# Mutating a minibinder against a bacterial YqcC-like protein

Our target is a YqcC-like domain-containing protein from bacteria.

Target sequence: MSGNTRSEKDKQVLAKLAEIEAEMKRIEFWTDDPVKSEVTNFMDAPSFEWWLQCVFLPNARKAARKGEYPEKSQVGLLALRQYDYHTYVEEAQQLLMLLNQFDQLVENS

Starting minibinder: SKSRWEYFVEMLEDLFIIAGWSEKPPTKKQYKRGREILGEITNLLRRGTTREIADKVRPLVRELFEIMGESEEDFEKAAKALYALQ

Predicted structure:
Amino acid sequence: MSGNTRSEKDKQVLAKLAEIEAEMKRIEFWTDDPVKSEVTNFMDAPSFEWWLQCVFLPNARKAARKGEYPEKSQVGLLALRQYDYHTYVEEAQQLLMLLNQFDQLVENS
Amino acid sequence: SKSRWEYFVEMLEDLFIIAGWSEKPPTKKQYKRGREILGEITNLLRRGTTREIADKVRPLVRELFEIMGESEEDFEKAAKALYALQ
């Protein structure tokens, strides 16, 4: 069943990314003047939150504007490991839910 | 509770997921190959964390890092962690 057009999917993804940014700001996981970095991979990133803000969100927005998504999106799994599985972080549970919803939007064909 | 080798595999999986949202994400072919590599690494490490098994895993980690576009320096850190599983 094709419930979404490509343009409609792209709009839903962009809206979800805006929700993710808003939630990061609400729970104070957002930095207004992030450390300048030439980091291109996660191993050198200061934190998962830095990666979300400085790498994930910009690249996901870029992908949505082009309508070109990666084959798989498992950002929710990363967040689950970060905020629930290894150490429970109560204030991040809404952000975790939003990231799972993002994965579902991206992976719907 | 997870063993040390399971945390090592988890780290590789996380890096591979992250590469999918990089500036130059893996191609469809590279993504398929990367998942195959992760499966093979898991199967090998489940058998044990001996030096012999680490020697078989090391080239797989190298190929995975090449797919992810990671530096030689970062691969060497991962390889060091692999041999520390002993």

Every structure and every effect on binding here is computed, so treat each as a plausible estimate that nobody has measured.

## Trial 1: D74Y

We begin with D74Y in the binder's fourth helix, where Asp74 only grazes the target's Asn41. Predicted binding is about the same, so the starting sequence remains our working design. The tyrosine lies against target Asn41, Met43 and Asp44 and hydrogen-bonds to Asp44, but these extra contacts seem to be worth little.

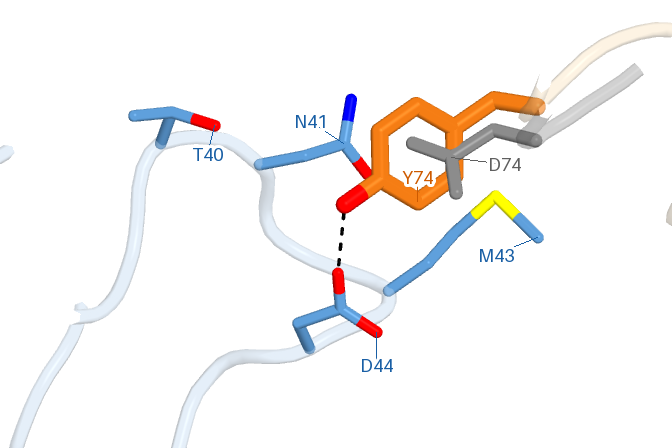
D74Y, with the old side chain in gray, the new one in orange, and target Asn41, Met43 and Asp44 in blue. Only one of the repeated predictions is pictured each time, with dashes for its possible hydrogen bonds; the description keeps to bonds found in a majority of the models.

## Trial 2: D14F/I17H/E70I

Now we make three mutations together. In the binder's first helix, Asp14 touches target Leu78 and forms a salt bridge with Arg81, while Ile17 rests on target Gln74 and Leu78. Binder Glu70, in a loop, has no steady partner.

Predicted binding is much weaker, and we discard the set. The binder shifts, the salt bridge disappears, and binder Glu10 loses target Arg81 and His86. Removing a polar partner of Arg81 is a plausible cause, though we cannot separate the mutations.

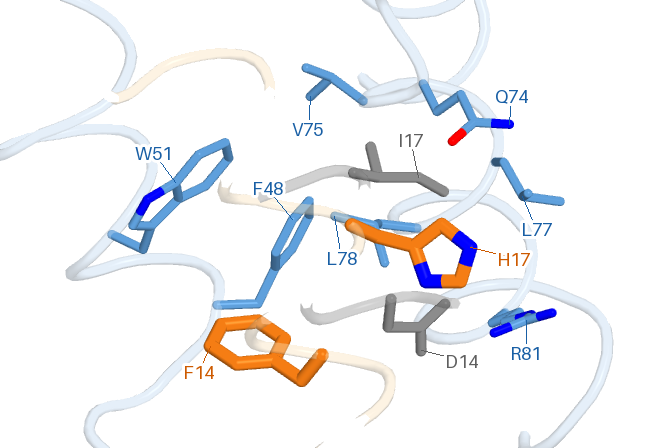
D14F and I17H, shown with target Phe48, Gln74, Leu78 and Arg81.

## Trial 3: I17S

What if we change only Ile17, the binder's contact with target Gln74 and Leu78? I17S comes out behind in the prediction, so isoleucine stays. Serine keeps Gln74, adding a hydrogen bond between backbones, but no longer reaches Leu78, and two nearby polar links to the target go too. Covering that leucine probably takes a larger, nonpolar side chain.

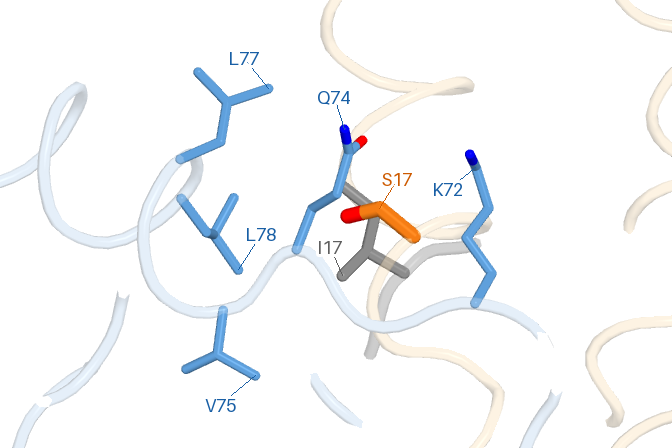
I17S beside target Gln74, Val75 and Leu78.

## Trial 4: E10P

Binder Glu10, also in the first helix, leans on target Arg81 and hydrogen-bonds to His86. E10P is predicted to diminish binding, and we leave it out. Proline makes a backbone hydrogen bond to Arg81 but gives up His86. It also lacks the amide hydrogen that a helix relies on, which may add to the cost.

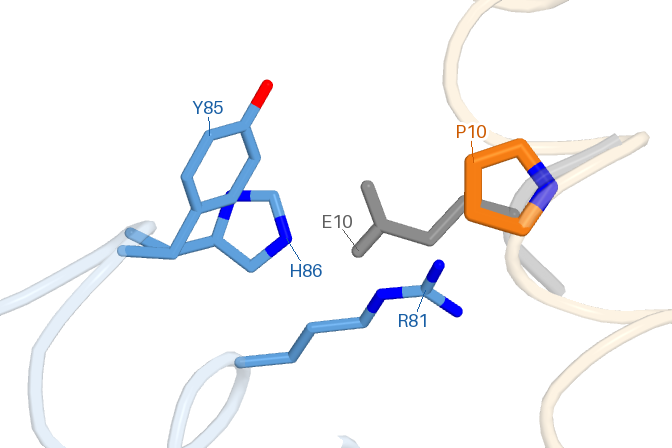
E10P with target Arg81, Tyr85 and His86.

## Trial 5: W21F

Further along that helix, binder Trp21 sits in a hydrophobic pocket formed by target Trp51, Phe56, Ala60, Pro70, Val75, Phe102 and Val106. With W21F, predicted binding is weaker, so we keep tryptophan. Phenylalanine preserves a backbone hydrogen bond to target Asn59 but loses Ala60, Pro70 and Val106. In this design, the smaller ring apparently fills the pocket less well.

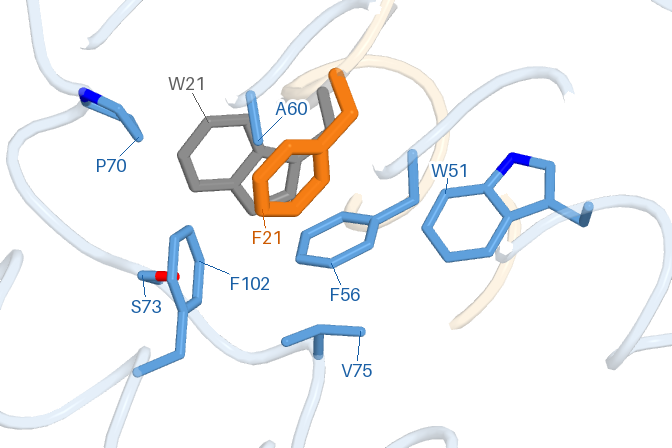
W21F among target Trp51, Phe56, Val75 and Phe102.

## Trial 6: Y7I/E13W/D74T

Here we replace binder Tyr7, which rests against target His86; binder Glu13, which pairs with target Arg81; and binder Asp74, at the fringe of target Asn41. The combination falls behind in the prediction and is dropped. Thr74 picks up target Met43, but neither Ile7 nor Trp13 finds a lasting partner. The losses on the first helix are the likelier explanation.

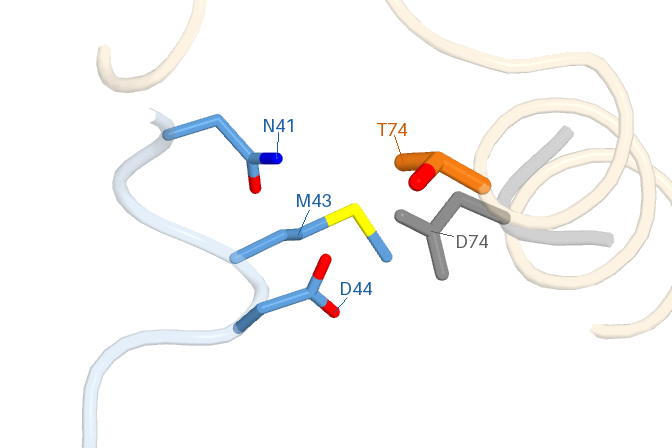
D74T near target Asn41, Met43 and Asp44.

## Trial 7: K2M

Near the binder's amino terminus, Lys2 lies on target Tyr85, with its positive charge close to target Arg81. K2M is predicted to boost binding, and it enters the working design. Methionine keeps the Tyr85 contact without the charge, so relief from repulsion probably explains the gain. It comes even though binder Glu23 loses its salt bridge to target Lys62.

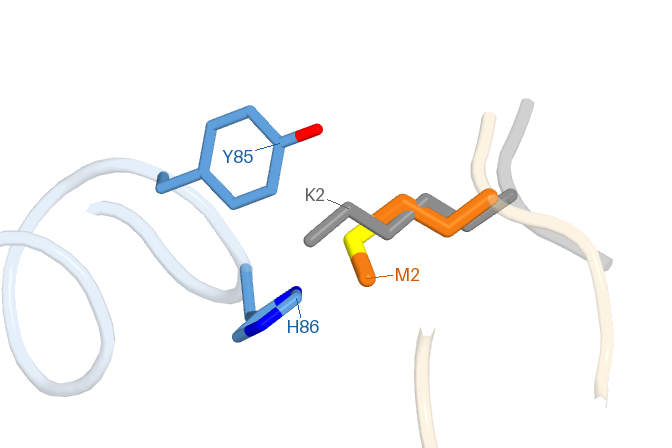
K2M next to target Tyr85 and His86.

## Trial 8: W21R

We return to binder Trp21, enclosed by target Phe56, Val75, Phe102 and their neighbors, and try arginine. Predicted binding is far weaker, and the mutation is set aside. The binder cannot be placed reliably, so we have no new contacts to interpret. Presumably, burying a charge among these hydrophobic residues is too costly.

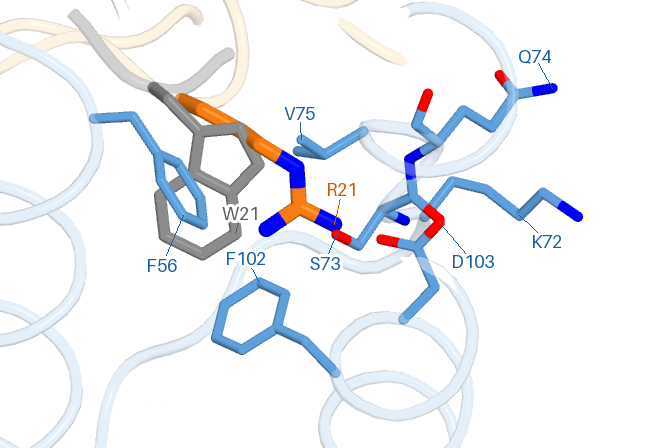
W21R laid onto the earlier design's pose, with target Phe56, Val75 and Phe102.

## Trial 9: Y7S/E13Y/D74L

Binder Tyr7, Glu13 and Asp74 currently touch target His86, Arg81 and Asn41, respectively. Y7S/E13Y/D74L comes out far behind in the prediction, and we keep none of it. Positions 7 and 13 again lose their partners, while Leu74 meets target Met43. Those losses probably matter, though the contacts don't explain why the drop exceeds that in trial 6.

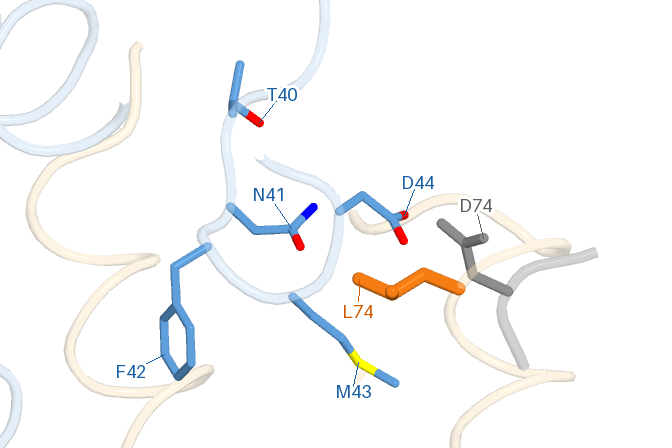
D74L alongside target Asn41, Phe42 and Met43.

## Trial 10: E70D

E70D shortens a binder loop residue that just brushes target Thr40. Predicted binding hardly moves, so Glu70 stays. Aspartate touches target Phe42, and the bridge from binder Glu23 to target Lys62 returns, with no evident net benefit.

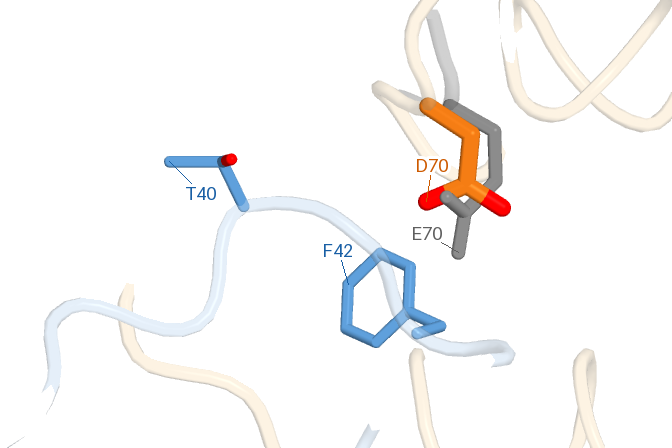
E70D with target Thr40 and Phe42.

## Trial 11: I18Q

On the binder's first helix, Ile18 sits against target Trp51, and I18Q makes that side chain polar. Predicted binding is stronger, so Gln18 joins Met2 in the working design. Glutamine touches the same tryptophan, which leaves the gain unexplained by its contacts. Perhaps an unbranched side chain suits this helical site better.

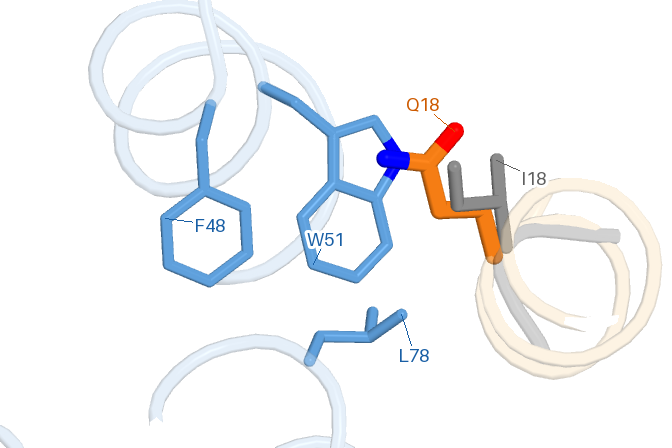
I18Q beside target Phe48, Trp51 and Leu78.

## Trial 12: W21M

Binder Trp21 still fills its pocket and now also hydrogen-bonds to target Ser73. Exchanging it for methionine weakens predicted binding, and the working design stands. Methionine reaches target Trp51, Phe56, Val75 and Phe102 but misses Ala60, Pro70, Ser73 and Val106. Being hydrophobic seems insufficient when a side chain cannot span the pocket.

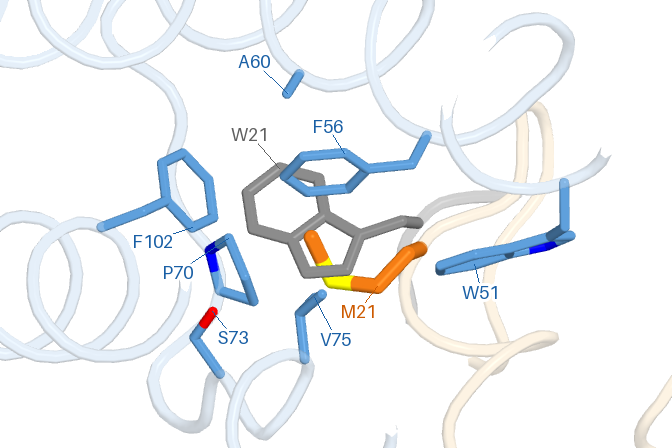
W21M among target Trp51, Phe56, Ser73 and Phe102.

## Trial 13: A81K

Ala81, on the binder's fourth helix, makes no consistent contact with the target. A81K comes out level in the prediction and is not adopted. The longer lysine reaches target Met43, but as in trial 1, touching that residue appears to add little.

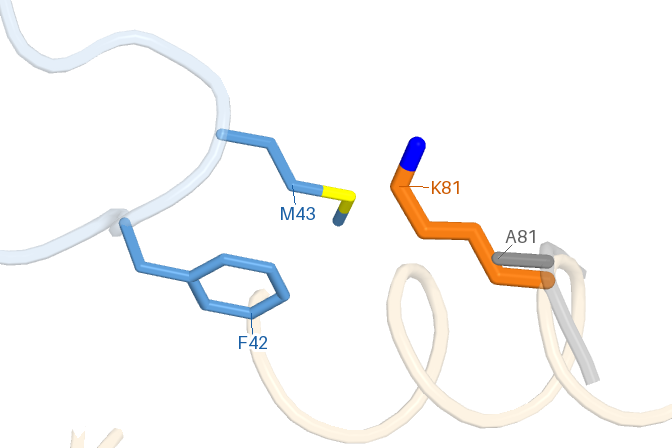
A81K near target Phe42 and Met43.

## Trial 14: D14N/G20Q/W21Y

These mutations all fall in the binder's first helix. Asp14 touches target Leu78 and pairs with Arg81, Gly20 skims target Pro70, and Trp21 occupies the pocket. The variant comes out ahead in the prediction, and we carry all three forward.

Asn14 keeps Leu78 and holds Arg81 through a hydrogen bond, so a charge seems dispensable here. Tyr21 loses target Trp51 and Val106, yet retains Phe56, Ala60, Pro70, Val75 and Phe102, plus the hydrogen bonds to Asn59 and Ser73. Gln20 only grazes target Pro70 and Lys72, and binder Ala78 settles onto target Phe42. We cannot tell which mutation earns the gain.

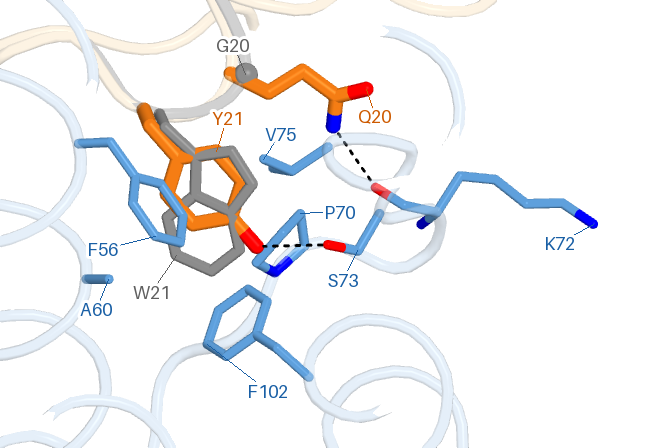
W21Y and G20Q with target Phe56, Pro70, Lys72 and Ser73.

## Trial 15: Y7S/E10V/R35S

Binder Tyr7 and Glu10 both engage target His86, and Glu10 also forms a salt bridge with target Arg81. Arg35, in the binder's second helix, scarcely reaches target Gln74. Together, the mutations are predicted to diminish binding, so we move on without them. Ser7 and Ser35 have no stable partners, and Val10 merely rests against Arg81. The lost grip on His86 and Arg81 is the likely cost.

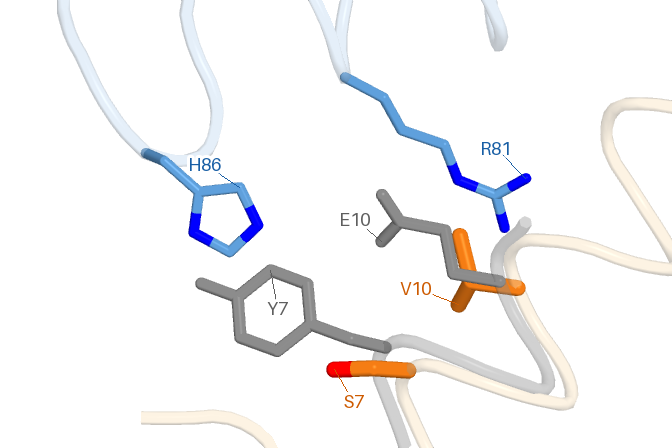
E10V and Y7S beside target Arg81 and His86.

## Trial 16: Q18Y/Y31E/K77R

This set spans three binder helices. Gln18 touches target Trp51, Tyr31 lies on target Lys72, and Lys77 brushes the target loop from Thr40 to Phe42. Predicted binding is essentially unchanged, and so we retain the working design.

Yet look at the new contacts. Tyr18 reaches target Phe42, Phe48, Trp51 and Leu78, and Arg77 pairs with target Asp44. Glu31 hydrogen-bonds to the target's backbone but approaches its negatively charged Glu71. Gains and penalties may cancel.

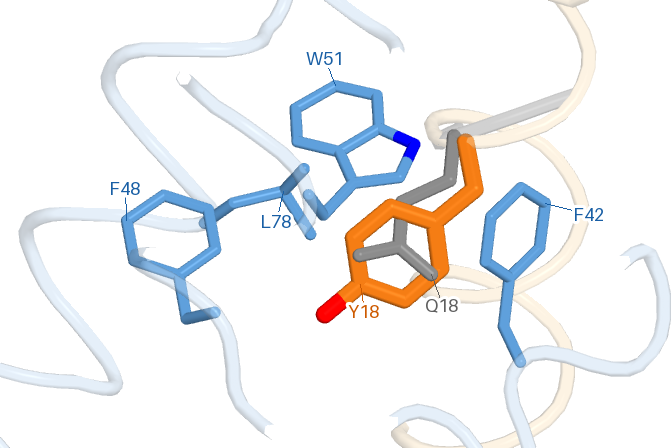
Q18Y among target Phe42, Phe48, Trp51 and Leu78.

## Trial 17: I17T/D74R/A78G

Binder Ile17 covers target Gln74 and Leu78. On the binder's fourth helix, Asp74 skims the loop around target Asn41, and Ala78 touches target Phe42. The prediction puts this variant behind, and we drop it. Thr17 keeps both partners, Arg74 makes only glancing contacts, and Gly78 loses Phe42. Less nonpolar surface at position 17, or a helix loosened by glycine, could be responsible.

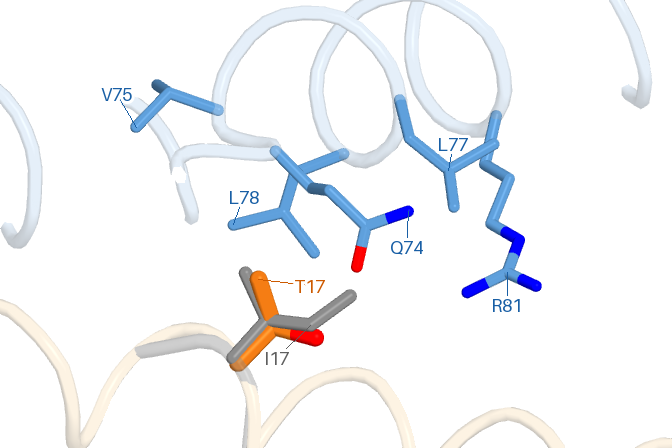
I17T with target Gln74, Val75 and Leu78.

## Trial 18: Y21F

Y21F removes the hydroxyl from binder Tyr21, which sits in the pocket and hydrogen-bonds to target Ser73. Predicted binding holds about steady, and tyrosine stays. Phenylalanine loses that bond but gains target Trp51 and, unlike in trial 5, reaches Ala60 and Pro70. How the ring is seated may matter more than the hydroxyl, and it seems to depend on the surrounding sequence.

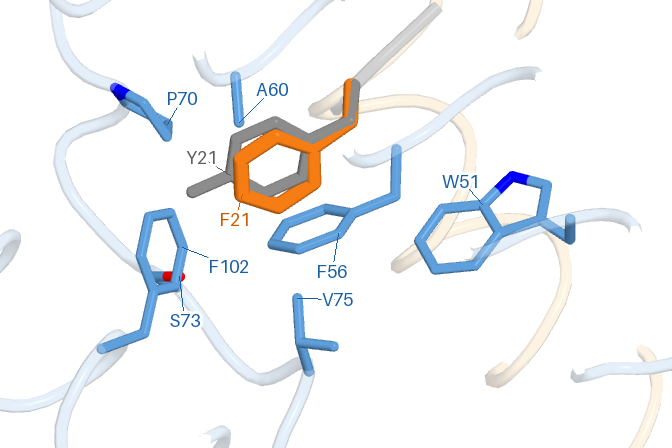
Y21F among target Trp51, Ala60, Pro70 and Ser73.

## Trial 19: D74T

Binder Asp74 lightly touches target Thr40, Asn41 and Phe42. D74T on its own makes no appreciable difference to predicted binding, so we keep aspartate. Threonine settles against Asn41. Although the background has changed, this suggests that the loss in trial 6 comes from Y7I, E13W or both.

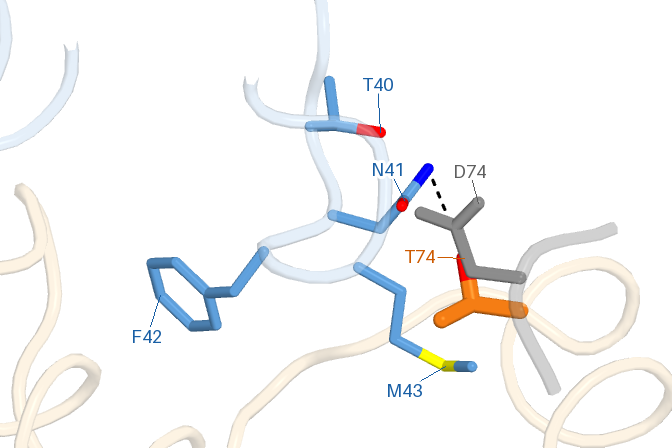
D74T beside target Thr40, Asn41, Phe42 and Met43.

## What this target wants from a binder

The best design carries K2M/D14N/I18Q/G20Q/W21Y. Its predicted binding is much stronger than that of the starting design, and its interface is modelled with confidence.

Final sequence: SMSRWEYFVEMLENLFIQAQYSEKPPTKKQYKRGREILGEITNLLRRGTTREIADKVRPLVRELFEIMGESEEDFEKAAKALYALQ

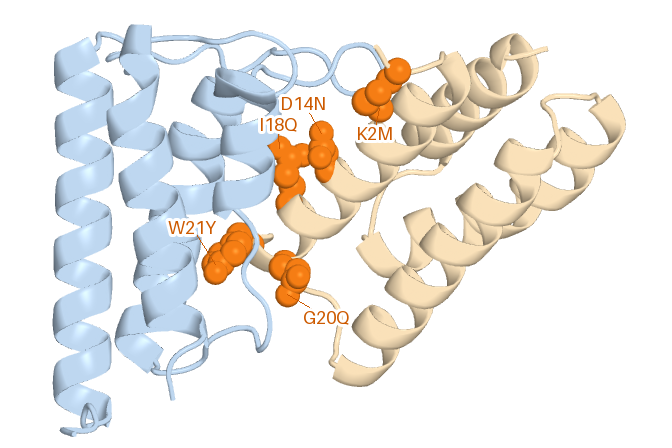
The whole final complex, with the target in pale blue, the binder in pale orange, and the side chains that differ from the start as orange spheres.

The predictions favor an interface carried by the binder's first helix. At position 21, they favor an aromatic ring that spans the pocket of target Phe56, Ala60, Pro70, Val75 and Phe102. Tryptophan and tyrosine both serve, while phenylalanine keeps pace only in the later design. Methionine does worse, and arginine far worse. Nearby, they prefer isoleucine to serine at binder position 17, over target Leu78, and glutamine to isoleucine at position 18, against target Trp51.

Around target Arg81 and His86, the favored designs keep a largely polar network of binder residues: Tyr7, Glu10, Glu13, and aspartate or asparagine at position 14. At binder position 2, uncharged methionine against target Tyr85 is preferred to lysine.

The predictions therefore argue against placing positive charge near target Arg81, stripping away its polar partners, or putting proline at binder position 10. As for the target loop from Thr40 to Asp44, the best design covers Phe42 with nonpolar binder residues such as Leu15 and Ala78, but adding contacts to that loop from binder positions 70, 74 or 81 brings no predicted gain.